# Fitting a minibinder to a chitinase domain protein

A site that mixes exposed strands with oily side chains poses two chemical problems at once. Backbone groups that give up water need new hydrogen-bond partners, while nonpolar surfaces need a cover of matching shape. Chitinase domain-containing protein 1 from Strongyloidea offered such a site to a 63-residue minibinder.

The target sequence, possibly a single domain of the protein: MVQTGGETVEMLLEMLLSWGHAFRKQNLQIILPVGPPLGPDNRPTGMFTTGHFLILSQNIDYIQIMTYDYSVGDKQGVAPYDWVERSVEAVISRAKDYSGQLMVGINHYGYEYSSKSIQALNFDKYLELLKKDENKLEWDPNSKEHYLVTGSSKVYYPSLTSIEMRLNIARKYKTGAAIWDFGQGLNYFTQLL

The starting binder: MKKTILYFLREDDKGRFRLLAIVEFDSDFIENNANTDATYISDDGNHMLVFFKGFLPIIVKKQ

Predicted complex (target, then binder):
């Protein structure tokens, strides 16, 4: 992520281009994670735009948008499908020749959403909840993600279906993908590749 | 030790995803270096993470 509360990607552009040039001379490639181009209302964040993408793509090998950790106030999932797709389109619709340098960020972790809080959830805890018969696995047709209902909470965690759908966004727009993170999980997601 | 593992994928001519890079690092390293200028080199030497002033790491890989 190249974003802080008081700084913009523009403040870092010259440095990033210089690093890209220098590393390329050494046969090294840069993968740069950036914040999403659209916010919760599908409005531009201003922190990452097509203009930034076009400039960075000249010297930066791959740029990964962090199309996860969606606004938590609405309990609308971790990476709502429409928001992911619109974010990808917002970056590359005027930069299609560079689509292979964009990577769609895909989460491999989850959150528990309750009336009072939003808590990150690791894979071990998700498996515990998934094994309990009283917890119901359901599909959110709005975000196109699976979730568990546990007590008064919802637990969103990626499934093979939801990951495949995000990979299909990348295929549709001819981009790559980045999956954060397999350190907790099973390798069965490689079946989708 | 708790690991974070990132998969980076490229699409081939036939729409199949091919592995570009697997980047593995200690999960605690991000937490401990979020506000620093730090560099982590992967155990196999093939990847580097560059932390800069509280940003998420920039990933550098061999071509």
């Amino acid at each position: 992520m190249v974003q802080t509360g008081g700084e913009t990607v523009e403040m870092l552009l010259e440095m990033l281009l210089s690093w890209g040039h220098a590393f390329r001379k050494q046969n090294l490639q840069i993968i740069l994670p950036v914040g999403p181009p659209l916010g919760p209302d599908n409005r531009p964040t201003g922190m990452f735009t097509t203009g930034h993408f076009l400039i960075l793509s000249q010297n930066i090998d791959y740029i990964q948008i962090m199309t996860y950790d969606y606004s938590v106030g609405d309990k609308q999932g971790v990476a709502p499908y429409d928001w992911v797709e619109r974010s990808v389109e917002a970056v590359i619709s005027r930069a299609k020749d560079y689509s292979g340098q964009l990577m769609v960020g895909i989460n491999h972790y989850g959150y528990e959403y309750s009336s009072k809080s939003i808590q990150a959830l690791n894979f071990d805890k998700y498996l515990e909840l998934l094994k309990k018969d009283e917890n119901k696995l359901e599909w959110d047709p709005n975000s196109k993600e699976h979730y568990l209902v546990t007590g008064s909470s919802k637990v969103y965690y990626p499934s093979l279906t939801s990951i495949e759908m995000r990979l299909n966004i990348a295929r549709k727009y001819k981009t790559g993908a980045a999956i954060w993170d397999f350190g907790q999980g099973l390798n069965y997601f490689t079946q989708l590749l | 030790m708790k690991k974070t593992i990132l998969y980076f994928l490229r699409e081939d001519d036939k729409g199949r995803f091919r592995l570009l890079a697997i980047v593995e690092f200690d999960s605690d390293f991000i937490e401990n270096n979020a506000n620093t200028d730090a560099t982590y080199i992967s155990d196999d030497g093939n990847h580097m993470l560059v932390f800069f002033k509280g940003f998420l790491p920039i990933i550098v890989k061999k071509q």

All structures and binding effects here were computed, and none was measured. A script chose the swaps, and each trial was compared with the working design, the best so far, which changed only when a trial improved on it.

## Trial 1: positions 6 and 36

Under glutamine in place of Leu6 and lysine in place of Thr36, the binder's predicted affinity hardly moved. In its first strand, Leu6 had lain against target Trp180 and Asp181. Glutamine kept the tryptophan contact, suggesting that a polar side chain could serve there. Loop position 36 had no lasting contact either way.

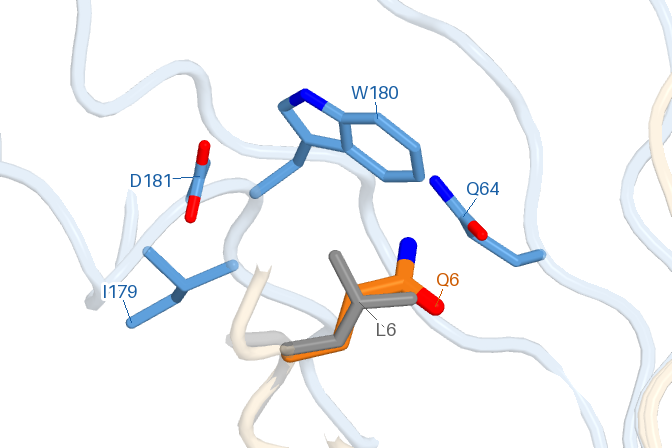
Glutamine in place of Leu6 near target Trp180 and Asp181, with the old side chain gray, the new orange and the target blue. The close-ups each come from a single predicted structure, whose polar contacts are dashed; the discussion ignores those that don't recur across predictions.

## Trial 2: positions 60 and 61

The variant with phenylalanine in place of Val60 and tryptophan in place of Lys61 was predicted to bind far worse. In the binder's fifth strand, Phe60 kept target Phe23 and traded Leu28 for Trp19 and Ile30. Trp61 retained the backbone pairing with target Gln29 but lost lysine's additional hydrogen bond and packing. Two large rings may have crowded this strand edge.

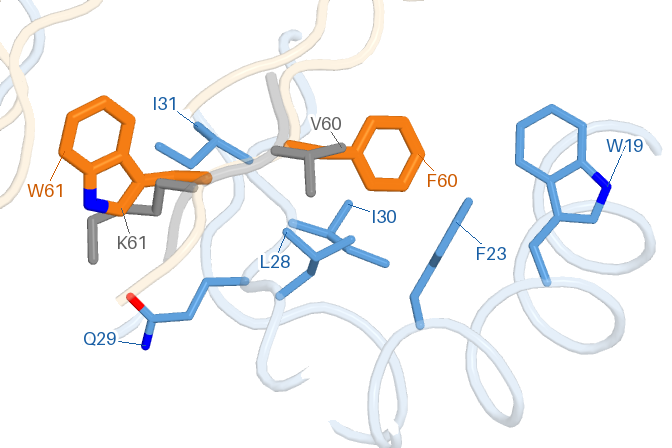
Phenylalanine in place of Val60 and tryptophan in place of Lys61, with target Trp19, Phe23, Leu28 and Gln29.

## Trial 3: position 56

With phenylalanine in place of Leu56, the modelled interface was plausibly more stable. This loop leucine had touched target Met1 and Met66 and formed a backbone hydrogen bond with Met1. Phenylalanine gave up Met1, kept Met66 and reached Pro33 and Trp180. Flat aromatic faces fit well against proline and tryptophan, which may explain the gain. Phe56 entered the working design.

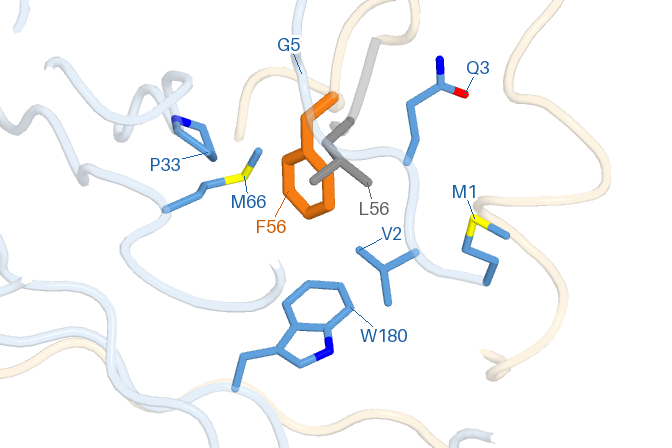
Phenylalanine in place of Leu56, with target Met1, Pro33, Met66 and Trp180.

## Trial 4: position 52

With leucine in place of Phe52, the predicted complex stayed about as strong as before. Both loop side chains rested against Met15 and Trp19 on a target helix. That patch apparently accepted nonpolar bulk without requiring a ring.

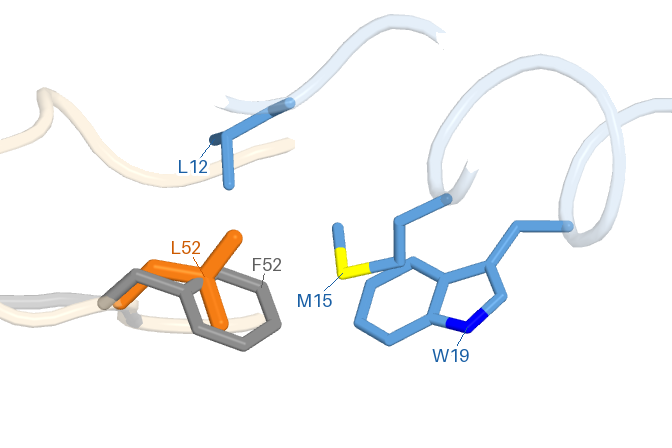
Leucine in place of Phe52, with target Leu12, Met15 and Trp19.

## Trial 5: position 62

Under arginine in place of Lys62, computed affinity held roughly steady. Near the binder's end, both residues leaned on target Leu28. Each has a hydrocarbon stem and a positive tip, so little changed chemically.

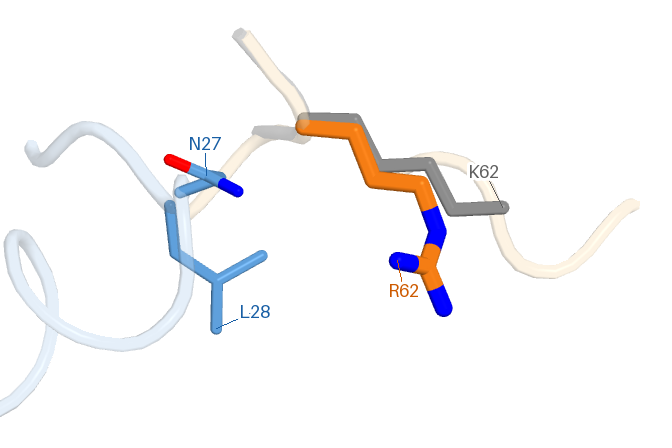
Arginine in place of Lys62, with target Asn27 and Leu28.

## Trial 6: positions 7 and 25

The variant with phenylalanine in place of Tyr7 and leucine in place of Phe25 was expected to bind much more weakly. Phe7 preserved the backbone bond to target Ile179 and the contacts with Phe182 and Leu186, and added packing against Ile179. In the second strand, Leu25 no longer reached target Trp180. That lost aromatic contact was a plausible cause, but the missing tyrosine hydroxyl could also have mattered.

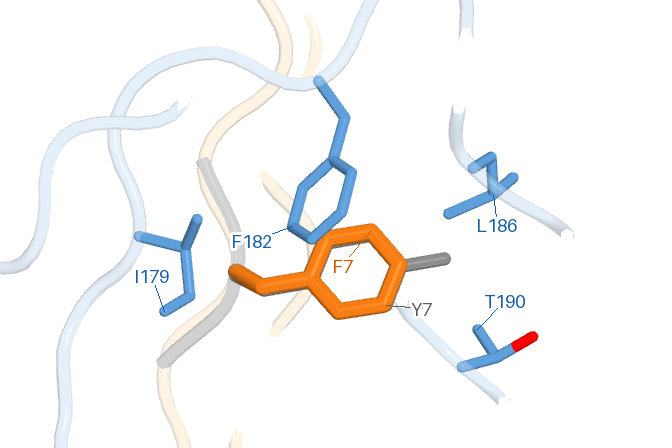
Phenylalanine in place of Tyr7, with target Ile179, Phe182 and Leu186.

## Trial 7: positions 5 and 10

After valine in place of Ile5 and lysine in place of Arg10, the modelled interface was plausibly as stable as before. Val5 kept the backbone pairing with target Phe182 and rested against that residue instead of Gly183, though a hydrogen bond to Asp181 disappeared. Lys10, like arginine, lay against target Tyr62. Both swaps preserved the first strand's general chemistry.

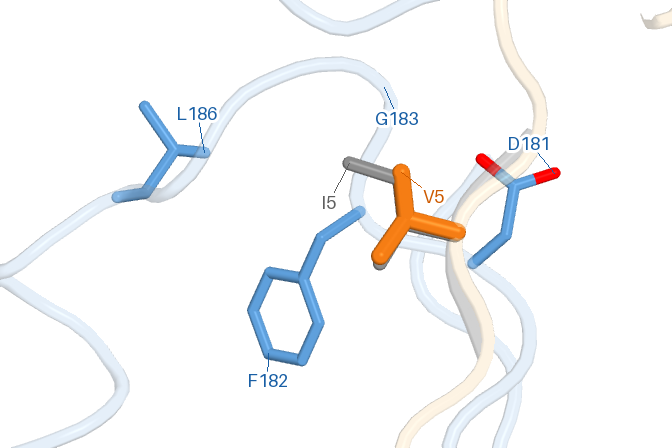
Valine in place of Ile5, with target Asp181, Phe182 and Gly183.

## Trial 8: positions 4 and 5

Owing to glycine in place of Thr4 and lysine in place of Ile5, the predicted complex weakened. Thr4 had contacted target Trp180 and Asp181, whereas glycine only grazed Asp181 and Gly183. Lys5 paired its backbone with Asp181 instead of Phe182, and binder Tyr7 also lost target Phe182. Threonine and isoleucine branch close to the backbone and favor strands, so removing both may have loosened this segment.

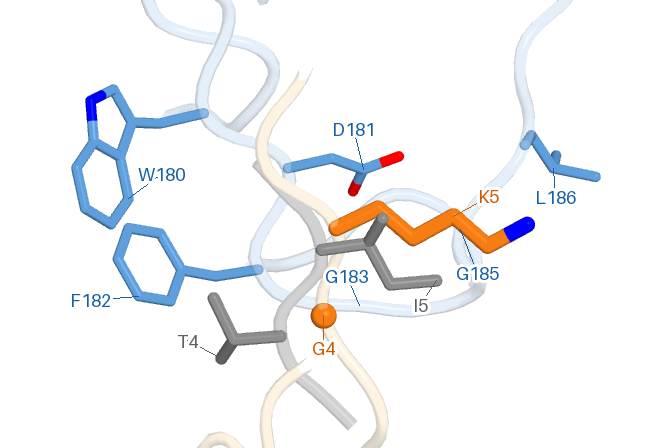
Glycine in place of Thr4 and lysine in place of Ile5, with target Trp180, Asp181, Phe182 and Gly183.

## Trial 9: positions 3 and 11

Under arginine in place of Lys3 and lysine in place of Glu11, predicted affinity fell sharply. Position 3 only skimmed the target in either form. Glu11 had lain against target Arg171, while Lys11 bonded to that residue's backbone and touched Lys174. Reversing the charge beside these positive residues was probably unfavorable, although binder Ile5 also lost hydrogen bonds to target Asp181 and Phe182.

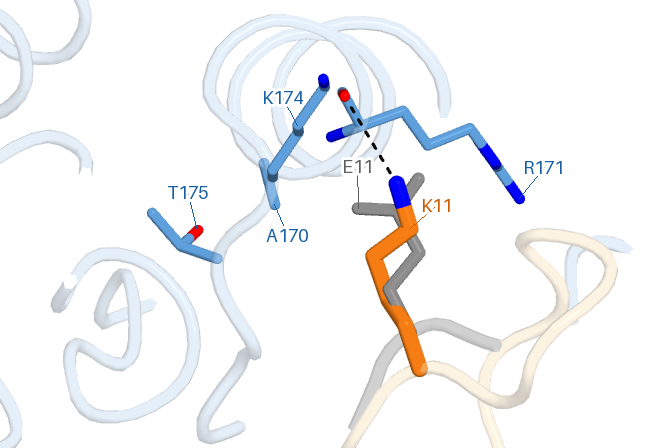
Lysine in place of Glu11, with target Arg171, Lys174 and Thr175.

## Trial 10: positions 6 and 10

The variant with glutamine in place of Leu6 and leucine in place of Arg10 was predicted to bind better. The two positions kept their target partners, Trp180 and Tyr62 respectively. Binder Tyr7 gained contacts with target Ile179, Asp181 and Gly185, while Ile5 lost its backbone pairing with target Phe182.

Leucine may have covered the tyrosine ring without the cost of partly burying a charge. Gln6 had appeared in the neutral first trial, which hinted at Leu10 as the cause, but the background differed. Both swaps joined Phe56 in the working design.

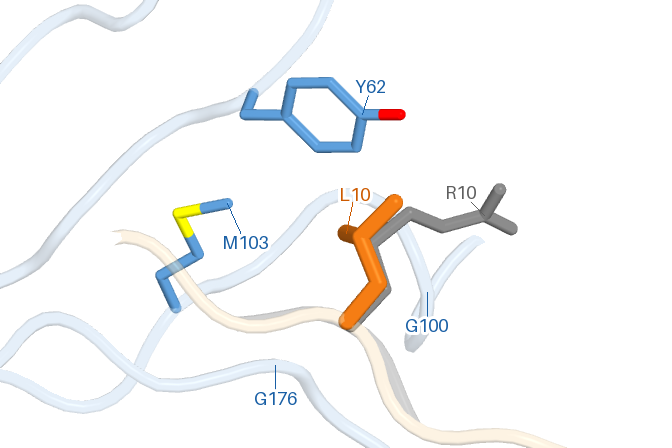
Leucine in place of Arg10, with target Tyr62 and Met103.

## Trial 11: positions 11 and 60

After methionine in place of Glu11 and arginine in place of Val60, the modelled interface was far less stable. Met11 touched target Arg171 and Lys174 but lacked glutamate's charge and its hydrogen bond to the Thr175 backbone. Val60, by now paired with target Gln29 and resting against Ile31, gave way to an arginine that met Tyr111 instead. The binder sat differently, and either loss could have been responsible.

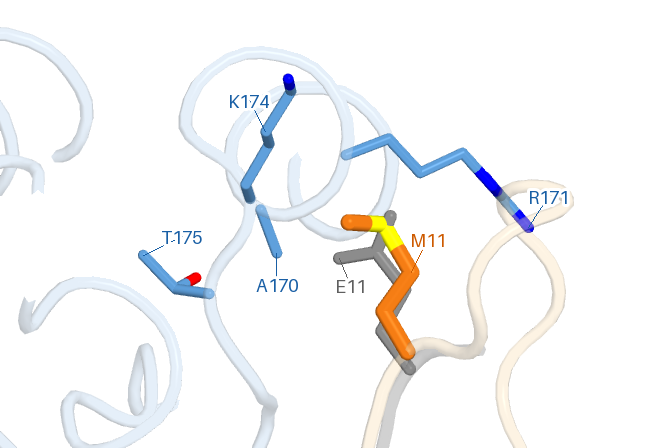
Methionine in place of Glu11, with target Arg171, Lys174 and Thr175.

## Trial 12: positions 9 and 62

Owing to arginine in place of Leu9 and methionine in place of Lys62, the computed complex weakened. Leu9 had paired with the backbone of target Ala177 and nestled among Ala177, Ile179 and Leu193, an unlikely home for a charge. Arg9 met target Tyr62 instead as the binder moved. Binder Met62 lost lysine's backbone bonds to target Asn27 and only brushed Leu28, so two separate anchors were disturbed.

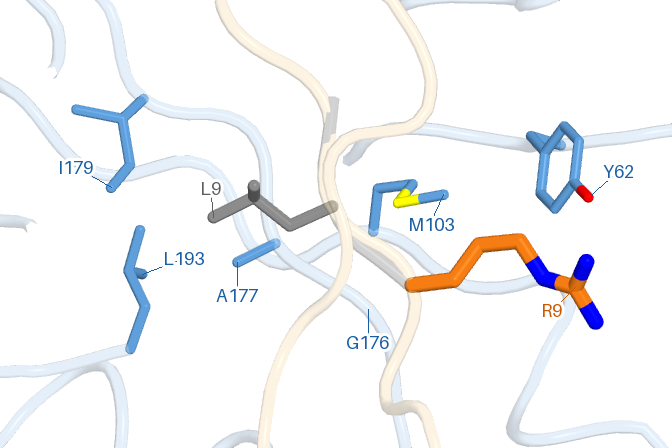
Arginine in place of Leu9, with target Tyr62, Ala177, Ile179 and Leu193.

## Trial 13: positions 1 and 56

Under isoleucine in place of Met1 and tyrosine in place of Phe56, predicted affinity moved downward. The binder's first residue stayed clear of the interface in both forms. Phe56 had reached target Val2, Pro33, Met66 and Trp180, but tyrosine kept only Met66, and the binder settled into another position. The added hydroxyl may have fitted poorly in these nonpolar surroundings.

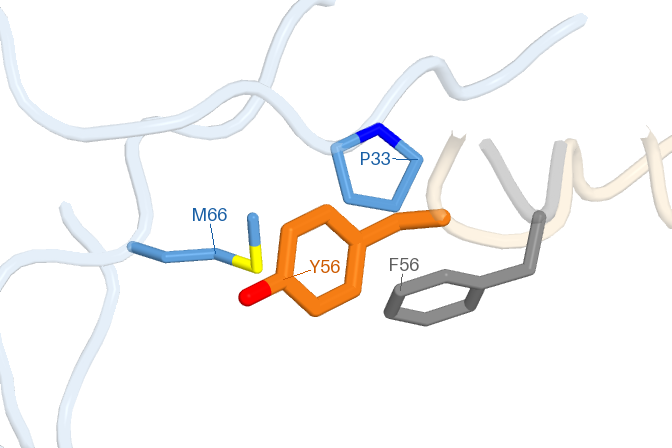
Tyrosine in place of Phe56, with target Pro33 and Met66 and the old binder overlaid on the new pose.

## Trial 14: position 20

The variant with phenylalanine in place of Leu20 was expected to bind far worse. Both second-strand side chains touched target Tyr62, so that contact did not explain the drop. Elsewhere, binder Leu9 lost target Ile179, and binder Phe17 lost its backbone bond to target Leu193. The larger ring may have pushed neighboring contacts out of alignment.

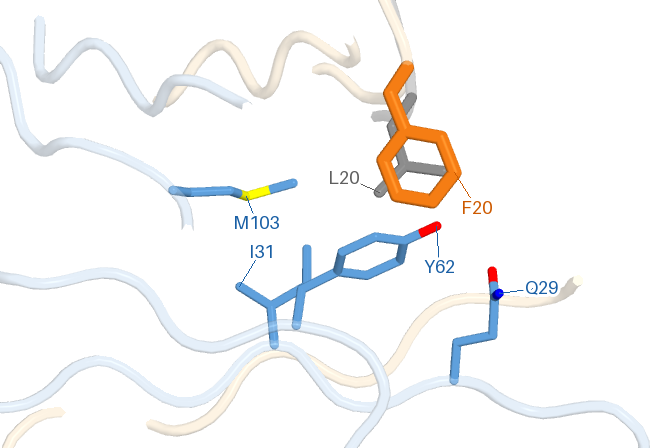
Phenylalanine in place of Leu20, with target Ile31, Tyr62 and Met103.

## Trial 15: positions 53 and 56

After arginine in place of Lys53 and isoleucine in place of Phe56, the modelled interface was plausibly as stable as before. Arg53 kept the loop's contact with target Leu12 and added a salt bridge to Glu7. Ile56 only grazed target Ile31 and Pro33. The new charge pair might have offset the lost ring contacts, or those contacts might have been dispensable here.

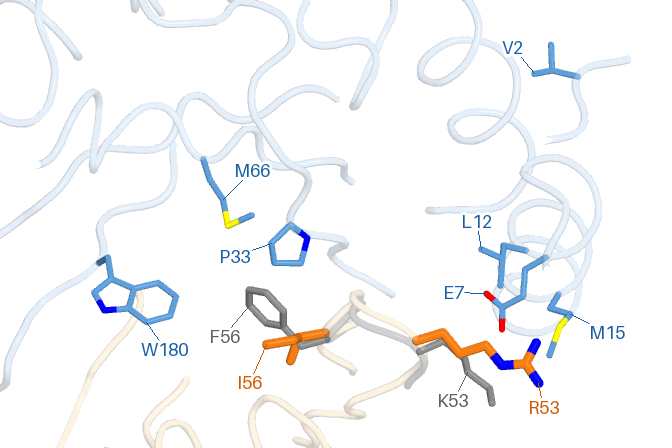
Arginine in place of Lys53 and isoleucine in place of Phe56, with target Glu7, Leu12, Pro33 and Trp180.

## Trial 16: position 53

With glycine in place of Lys53, the predicted complex remained about as strong. The contact with target Leu12 vanished, and binder Ile5 switched its backbone pairing from target Asp181 to Phe182. Lysine's side chain apparently contributed little.

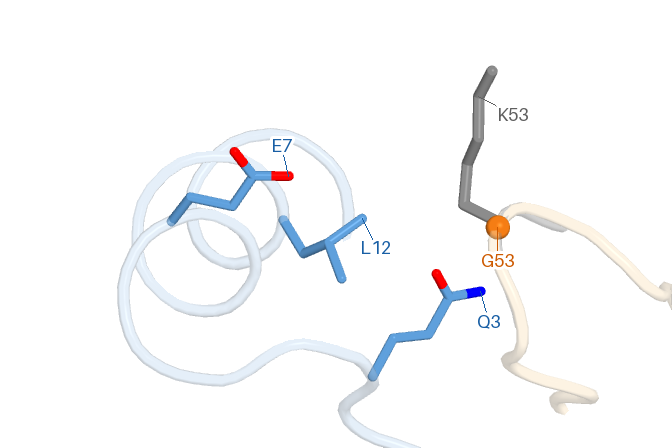
Glycine in place of Lys53, with target Gln3, Glu7 and Leu12.

## Trial 17: positions 9 and 56

Under methionine in place of Leu9 and lysine in place of Phe56, computed affinity dropped steeply. Met9 preserved leucine's contacts. Lys56 kept target Pro33 and Met66 but lost Val2 and Trp180, while binder Tyr7 lost its hydrogen bond to the backbone of target Leu186. A charge in the ring's nonpolar site seemed the likelier cause, though neither swap was tested alone.

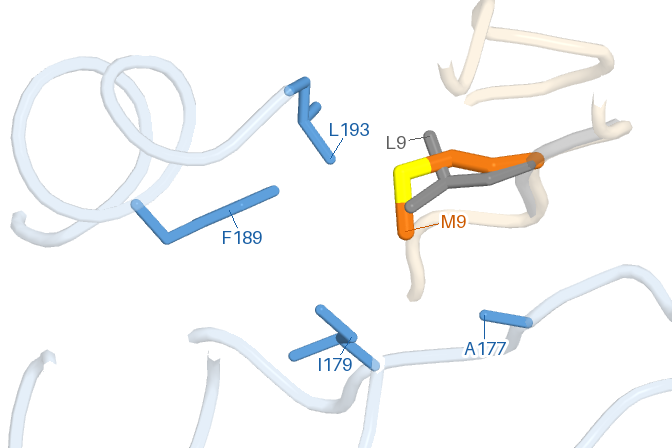
Methionine in place of Leu9, with target Ala177, Ile179 and Leu193.

## Trial 18: positions 56 and 62

The variant with isoleucine in place of Phe56 and isoleucine in place of Lys62 was predicted to bind far worse. Ile56 made only glancing contact with target Pro33. Ile62 touched target Leu28 but lost the backbone bonds to Asn27. Since Ile56 had been tolerated alongside Arg53, the drop could have reflected the swap at 62, the absent salt bridge, or both.

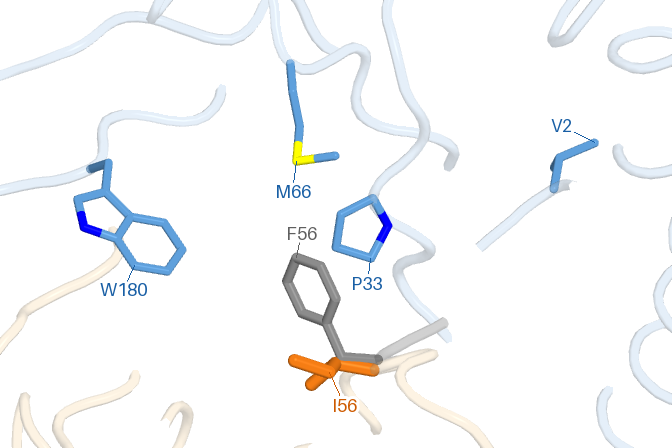
Isoleucine in place of Phe56, with target Val2, Pro33, Met66 and Trp180.

## What the target asks of a binder

The best design came from trial 10 and carried Gln6, Leu10 and Phe56. It was predicted to bind far better than the starting binder, with a confidently modelled interface.

Its sequence: MKKTIQYFLLEDDKGRFRLLAIVEFDSDFIENNANTDATYISDDGNHMLVFFKGFFPIIVKKQ

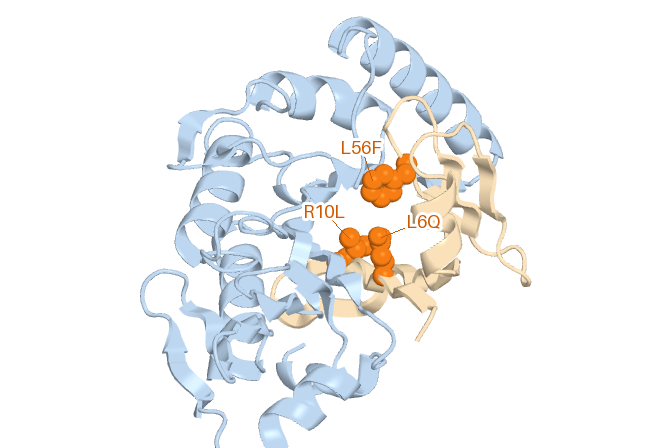
The whole final complex, with the target pale blue, the binder pale orange and side chains that differ from the start as orange spheres.

The predictions favored a binder that paired with two target strands. Binder residues 5, 7 and 9 followed target Asp181, Ile179 and Ala177, while 58, 60 and 62 followed Ile31, Gln29 and Asn27. Binder Phe8, Phe17 and Phe55 added broad nonpolar contacts, though no trial tested them.

Among the tested positions, the models preferred phenylalanine at 56, the only swap to improve the design alone. They also favored leucine at 10 together with glutamine at 6, leucine at 20 beside target Tyr62, and, less certainly, glutamate at 11 beside target Arg171. Position 52 accepted either nonpolar residue tried, and 53 tolerated even glycine.

The clearest swap to avoid was phenylalanine at 20. Paired swaps also argued for keeping Thr4, a branched residue at 5, Tyr7, Leu9, Phe25, Val60, Lys61 and a positive side chain at 62. In particular, the predictions went against variants with a charge at the nonpolar positions 9, 56 or 60.